Engineer: The target is bacterial 50S ribosomal protein L30: MLRIKLVKSPIGQNPKNRATTQALGLRKISQVIEKEDTPSVRGMVHAIHHMLQVWDGETLIHDGTKVRKKATRKGRKPSEKRGADK

The starting antibody Fv is: VH: QVQLLESGAVLARPGTSVKISCKASGFNFTDSYFHWVKQRPGQGLEWIGGNDPRKGKIMYDPKFQGRVTITADTSTSTVFMELSSLRSEDTAVYYCARYVFWLLYYWGQGTLVTVSS VL: DIQMTQSPSSLSASVGDRVTITCKASQDIGLSLSWYQQKPEKAPKSLIYYADLLLDGVPSRFSGSGSGTDYTLTISSLQPEDFATYYCLQDFNPPFTFGGGTKVEIK

How does it sit?

Analyst: It has no reliably predicted placement. All structures and binding effects here are computed, with no experimental measurements behind them. Numbering runs sequentially along each chain.

Engineer: What happens in the first round, with heavy-chain P53I and Y105T plus light-chain Y49L?

Analyst: The design is about level with the start, which remains the reference. Its placement is still uncertain, so there are no contacts to interpret.

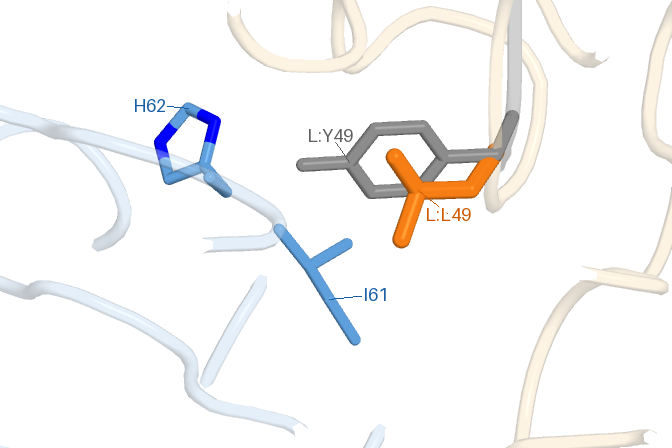
Light-chain Y49L with target I61 and H62, showing the old side chain in gray, the new in orange and target residues in blue. These views use one predicted model apiece and draw its polar contacts as dashes; the discussion ignores those that don't recur across predictions.

Engineer: What about light-chain D52G, in CDR-L2?

Analyst: The score is essentially unchanged. Glycine removes the side chain and makes no consistent contact with the target.

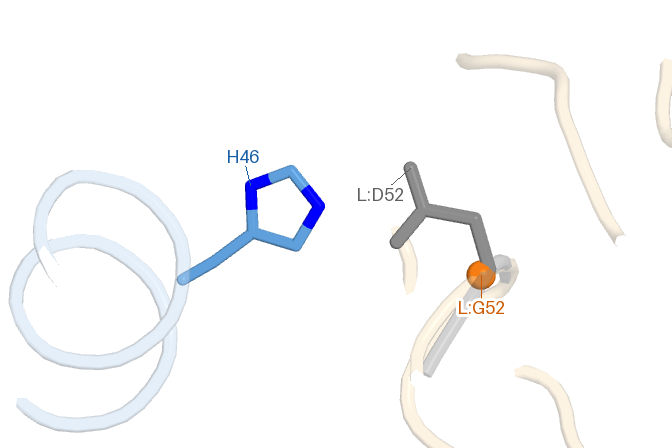
Light-chain D52G with target H46.

Engineer: And light-chain D52H?

Analyst: Another tie. The histidine hydrogen-bonds to target H46, but that brings no advantage, and the start stays the reference.

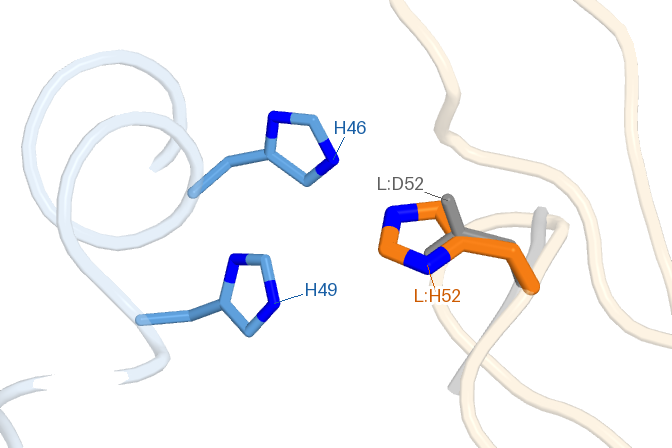
Light-chain D52H with target H46 and H49, the old binder overlaid on the new pose.

Engineer: How do heavy-chain Y33V, W102D and Y106N fare together?

Analyst: They are inferior by the score. Three aromatics leave CDR-H1 and CDR-H3, possibly taking useful packing surface with them, but the placement is too uncertain to tell.

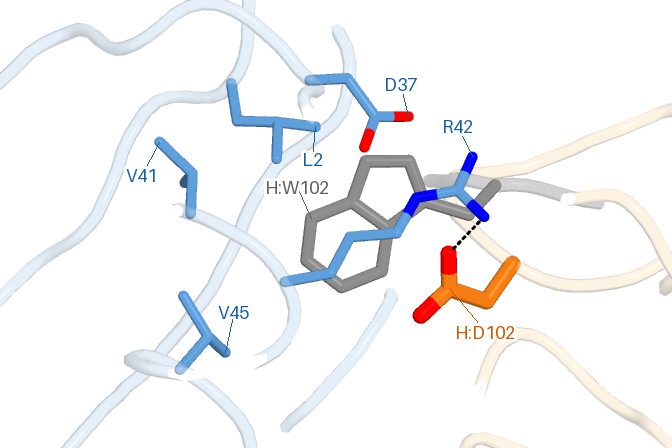
Heavy-chain W102D with target L2, D37, V41, R42 and V45.

Engineer: And heavy-chain Y33I and F101A with light-chain D52A?

Analyst: By the score, this too is inferior. Rings again give way to smaller side chains, though without a dependable pose no single substitution can be blamed.

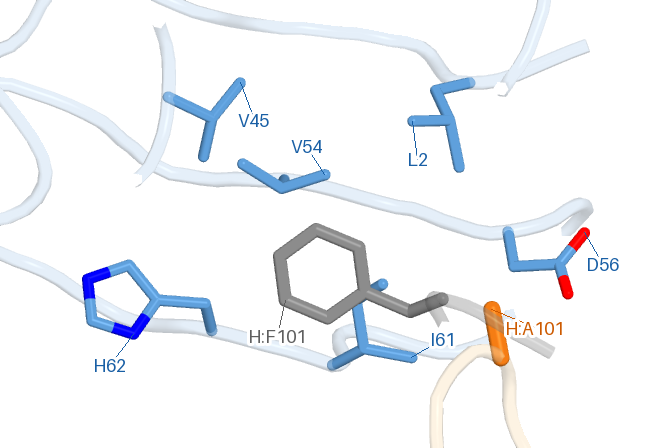
Heavy-chain F101A with target L2, V45, V54, D56, I61 and H62.

Engineer: What does light-chain D56E do?

Analyst: It leaves the score about even. This CDR-L2 glutamate forms a salt bridge with target K66 but lies near the acidic target D63, so attraction and repulsion may cancel.

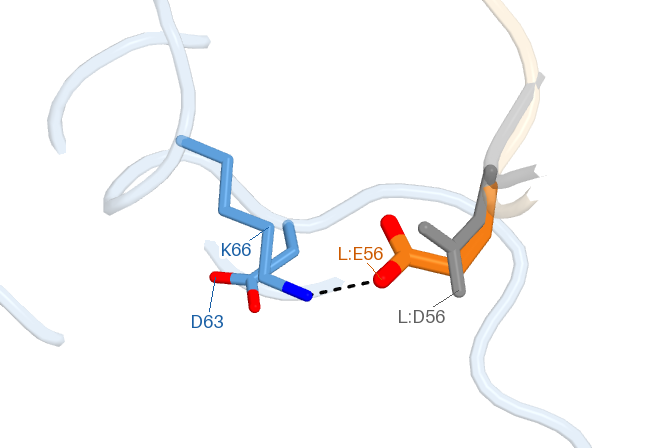
Light-chain D56E with target D63 and K66.

Engineer: What about light-chain L31F, in CDR-L1?

Analyst: It makes no real difference. The larger ring finds no lasting hold on the target.

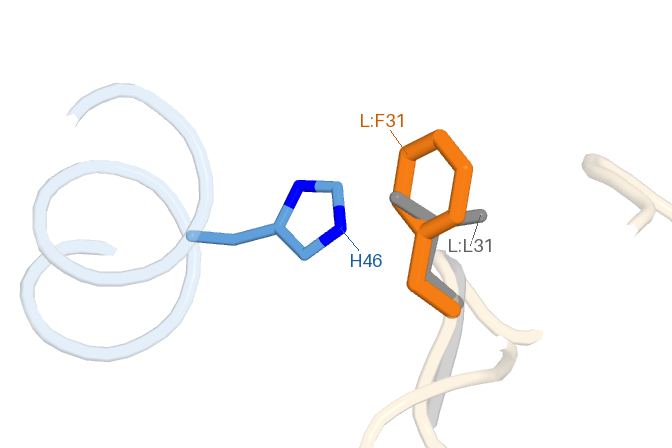
Light-chain L31F with target H46.

Engineer: And heavy-chain F101Y with W102F?

Analyst: The pair roughly matches the start, which is still the reference. The tyrosine rests against target V45, V54, I61 and H62, and the phenylalanine against target R42. Keeping both positions aromatic appears tolerable, without adding anything.

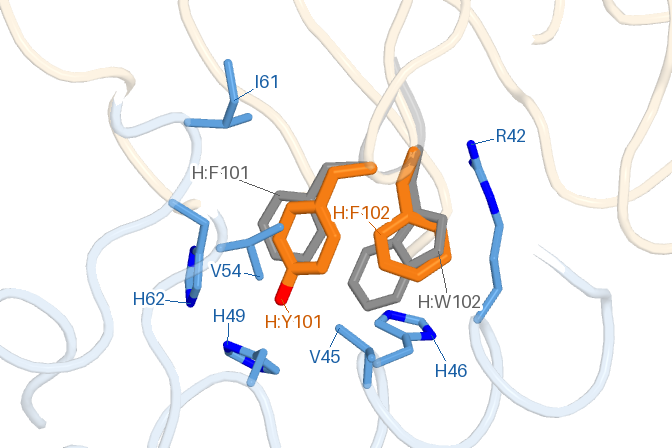
Heavy-chain F101Y and W102F with target R42, V45, V54, I61 and H62, the old binder overlaid on the new pose.

Engineer: What comes of light-chain Y50N and D56V?

Analyst: This design is superior by the score and becomes the reference. Where the placement was uncertain, the asparagine now hydrogen-bonds to the backbone of target R42. The valine nestles against target L60, I61 and H62, with a backbone-to-backbone hydrogen bond to I61. Valine favors extended backbones and carries no charge, which plausibly suits this strand, but the two substitutions share the credit.

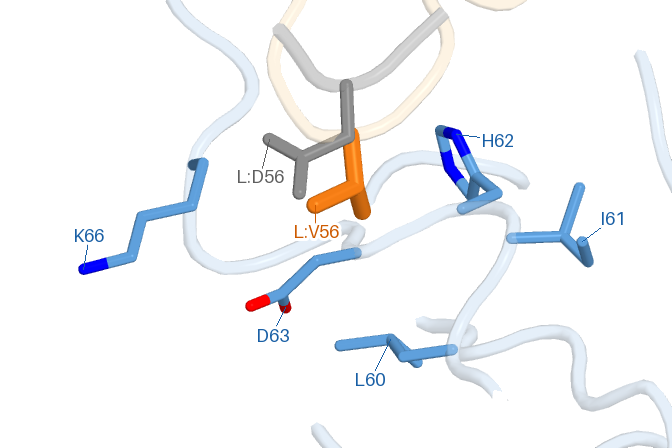
Light-chain D56V with target L60, I61, H62, D63 and K66.

Engineer: Building on that, what about heavy-chain N28D?

Analyst: It is superior by the score and is carried forward. Neither residue at this CDR-H1 position keeps contact with the target. Elsewhere, light-chain L54 gains a backbone hydrogen bond to target H62, but the contacts don't show why.

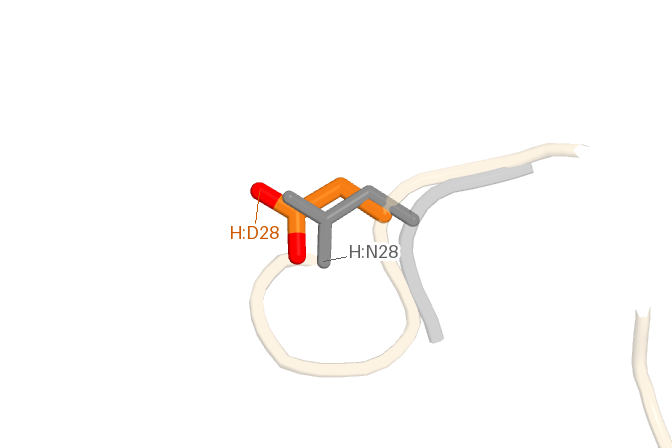
Heavy-chain N28D, with no target residue near enough to draw.

Engineer: And light-chain Y49S, in the framework?

Analyst: The score marks it superior, making it the new reference. The tyrosine lay against target I61 and H62. Serine doesn't, and heavy-chain F101 takes over that surface, suggesting that the smaller residue makes room for CDR-H3. Heavy-chain D31 also gains a hydrogen bond to the target M1 backbone. The gain comes despite heavy-chain R54 losing its salt bridge to target D37, and light-chain N50 its bond to the target R42 backbone.

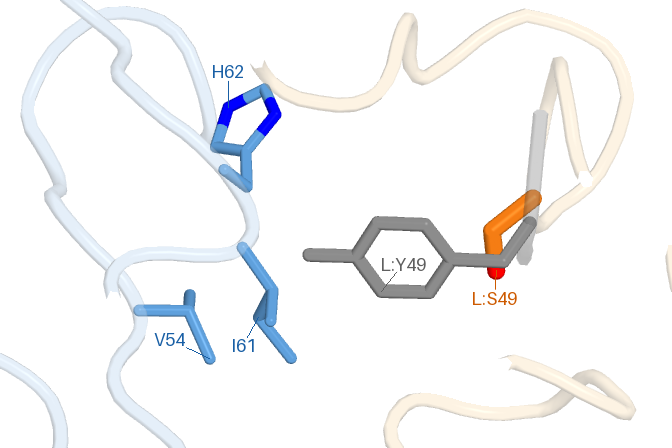
Light-chain Y49S with target V54, I61 and H62.

Engineer: How about heavy-chain W102D and Y105L with light-chain L33Y?

Analyst: That combination is far inferior by the score and is dropped. The tryptophan covered target L2, D37, V41, R42 and V45 and hydrogen-bonded to D37. Aspartate reaches only R42, forming a salt bridge, and the pose moves. The leucine retains the tyrosine's contact with target I61, while light-chain position 33 loses its faint touch on target R42. Losing the tryptophan's broad packing is the likeliest cause, though it isn't isolated.

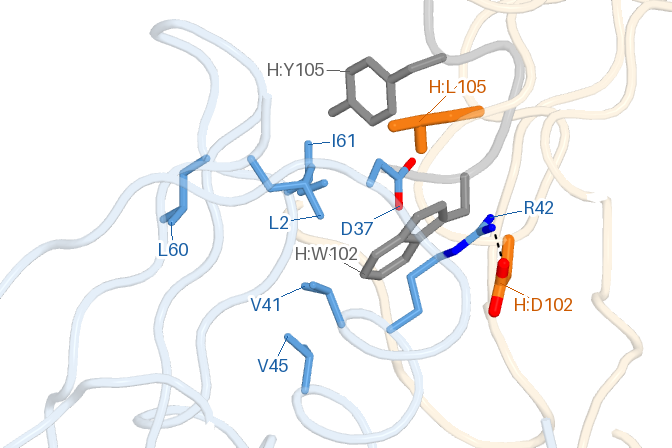
Heavy-chain W102D and Y105L with target L2, D37, V41, R42, V45, L60 and I61.

Engineer: And heavy-chain P53R with light-chain S32D and N93T?

Analyst: By the score this is far superior, and all three enter the reference. The CDR-L1 serine only grazed target R42, whereas aspartate lies against it and forms a salt bridge. In CDR-H2, the arginine gives up the proline's contact with target D37, but neighboring heavy-chain R54 regains its salt bridge there and no longer crowds the positive target R42. Light-chain position 93 has no stable contact either way. Better charge pairing may explain the gain, but no one substitution can claim it.

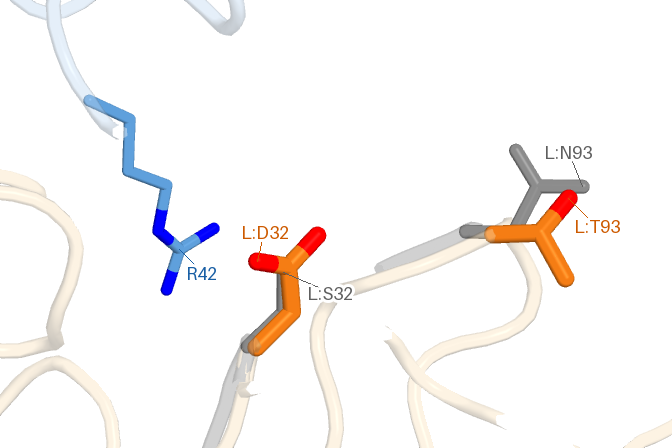
Light-chain S32D and N93T with target R42.

Engineer: What follows from heavy-chain D28T and F101H?

Analyst: The result is far inferior by the score, so neither is kept. Position 28 stays clear of the target. Histidine still meets target V54, I61 and H62, but loses the phenylalanine's contact with L2 and its backbone hydrogen bond to D37. The pose changes, and heavy-chain D31 and R54 lose their bonds to target M1 and D37. A smaller, more polar ring may suit this hydrophobic patch poorly, although position 28 has already mattered without touching the target.

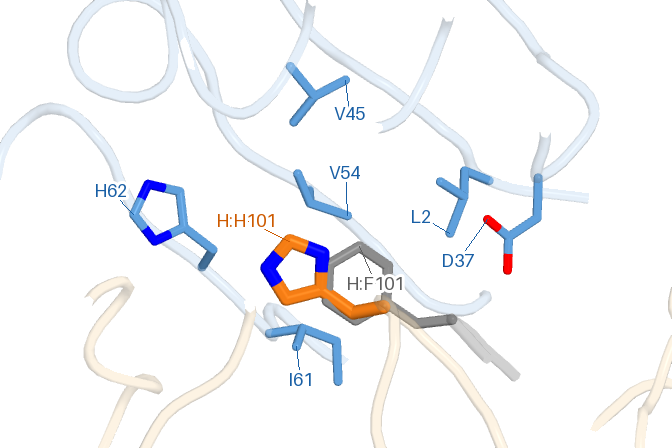
Heavy-chain F101H with target L2, D37, V45, V54, I61 and H62.

Engineer: What about heavy-chain Y106F alone?

Analyst: It is far inferior by the score, and the reference stands. The tyrosine hydrogen-bonds to target D56 and presses against it, while phenylalanine just brushes target D56 and T59. The heavy-chain R54 salt bridge and heavy-chain F101's contact with target L2 also disappear. Only a hydroxyl is removed, so that bond probably helps position CDR-H3.

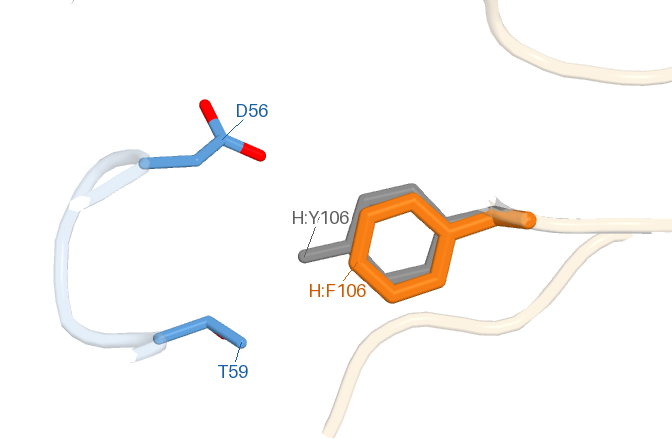
Heavy-chain Y106F with target D56 and T59, the old binder overlaid on the new pose.

Engineer: And light-chain V56I?

Analyst: It comes out inferior by the score. Isoleucine keeps the backbone bond and the packing with target L60 and I61, but loses valine's contacts with H62 and D63. Heavy-chain V100 and Y106 lose packing too, suggesting that the extra carbon disturbs a close fit.

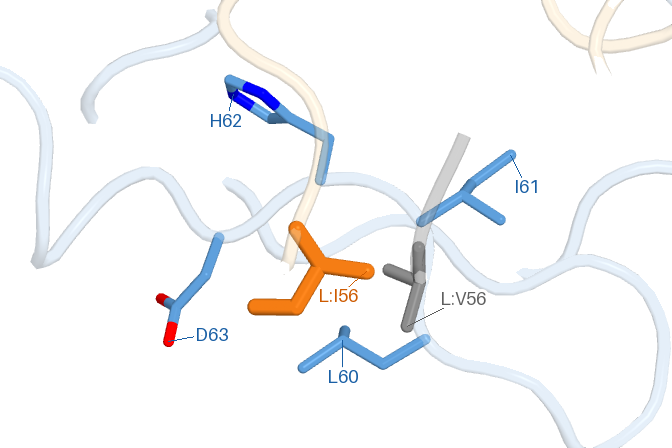
Light-chain V56I with target L60, I61, H62 and D63.

Engineer: Which design is best overall?

Analyst: The one from round thirteen, far superior to the start by the score and with a confidently predicted interface. It carries heavy-chain N28D and P53R, and light-chain S32D, Y49S, Y50N, D56V and N93T: VH: QVQLLESGAVLARPGTSVKISCKASGFDFTDSYFHWVKQRPGQGLEWIGGNDRRKGKIMYDPKFQGRVTITADTSTSTVFMELSSLRSEDTAVYYCARYVFWLLYYWGQGTLVTVSS VL: DIQMTQSPSSLSASVGDRVTITCKASQDIGLDLSWYQQKPEKAPKSLISNADLLLVGVPSRFSGSGSGTDYTLTISSLQPEDFATYYCLQDFTPPFTFGGGTKVEIK

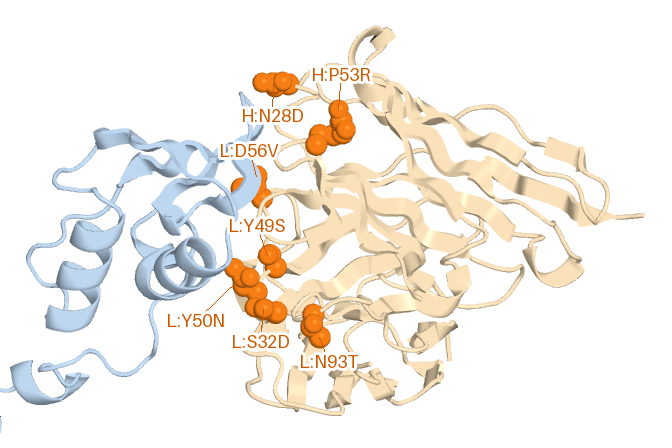
The final complex, with the target pale blue, the binder pale orange and side chains that differ from the start as orange spheres.

Engineer: So what does this target want from a binder?

Analyst: The predictions favor large aromatics at heavy-chain 101 and 102, covering the surface around target L2, V41, V45, V54 and I61. They favor tyrosine at heavy-chain 106 to hydrogen-bond target D56, valine at light-chain 56 against the target's L60 to D63 strand, and a small serine at light-chain 49.

Around that core, charges are paired. Light-chain D32 and D91 meet target R42, aided by a hydrogen bond from light-chain N50, while heavy-chain R54, K55 and R98 meet target D37, E36 and D56 respectively.

The predictions argue against removing the hydroxyl at heavy-chain 106 or enlarging the valine at light-chain 56. Less certainly, since those substitutions come in groups, they also disfavor small or polar replacements for the aromatics at heavy-chain 101 and 102.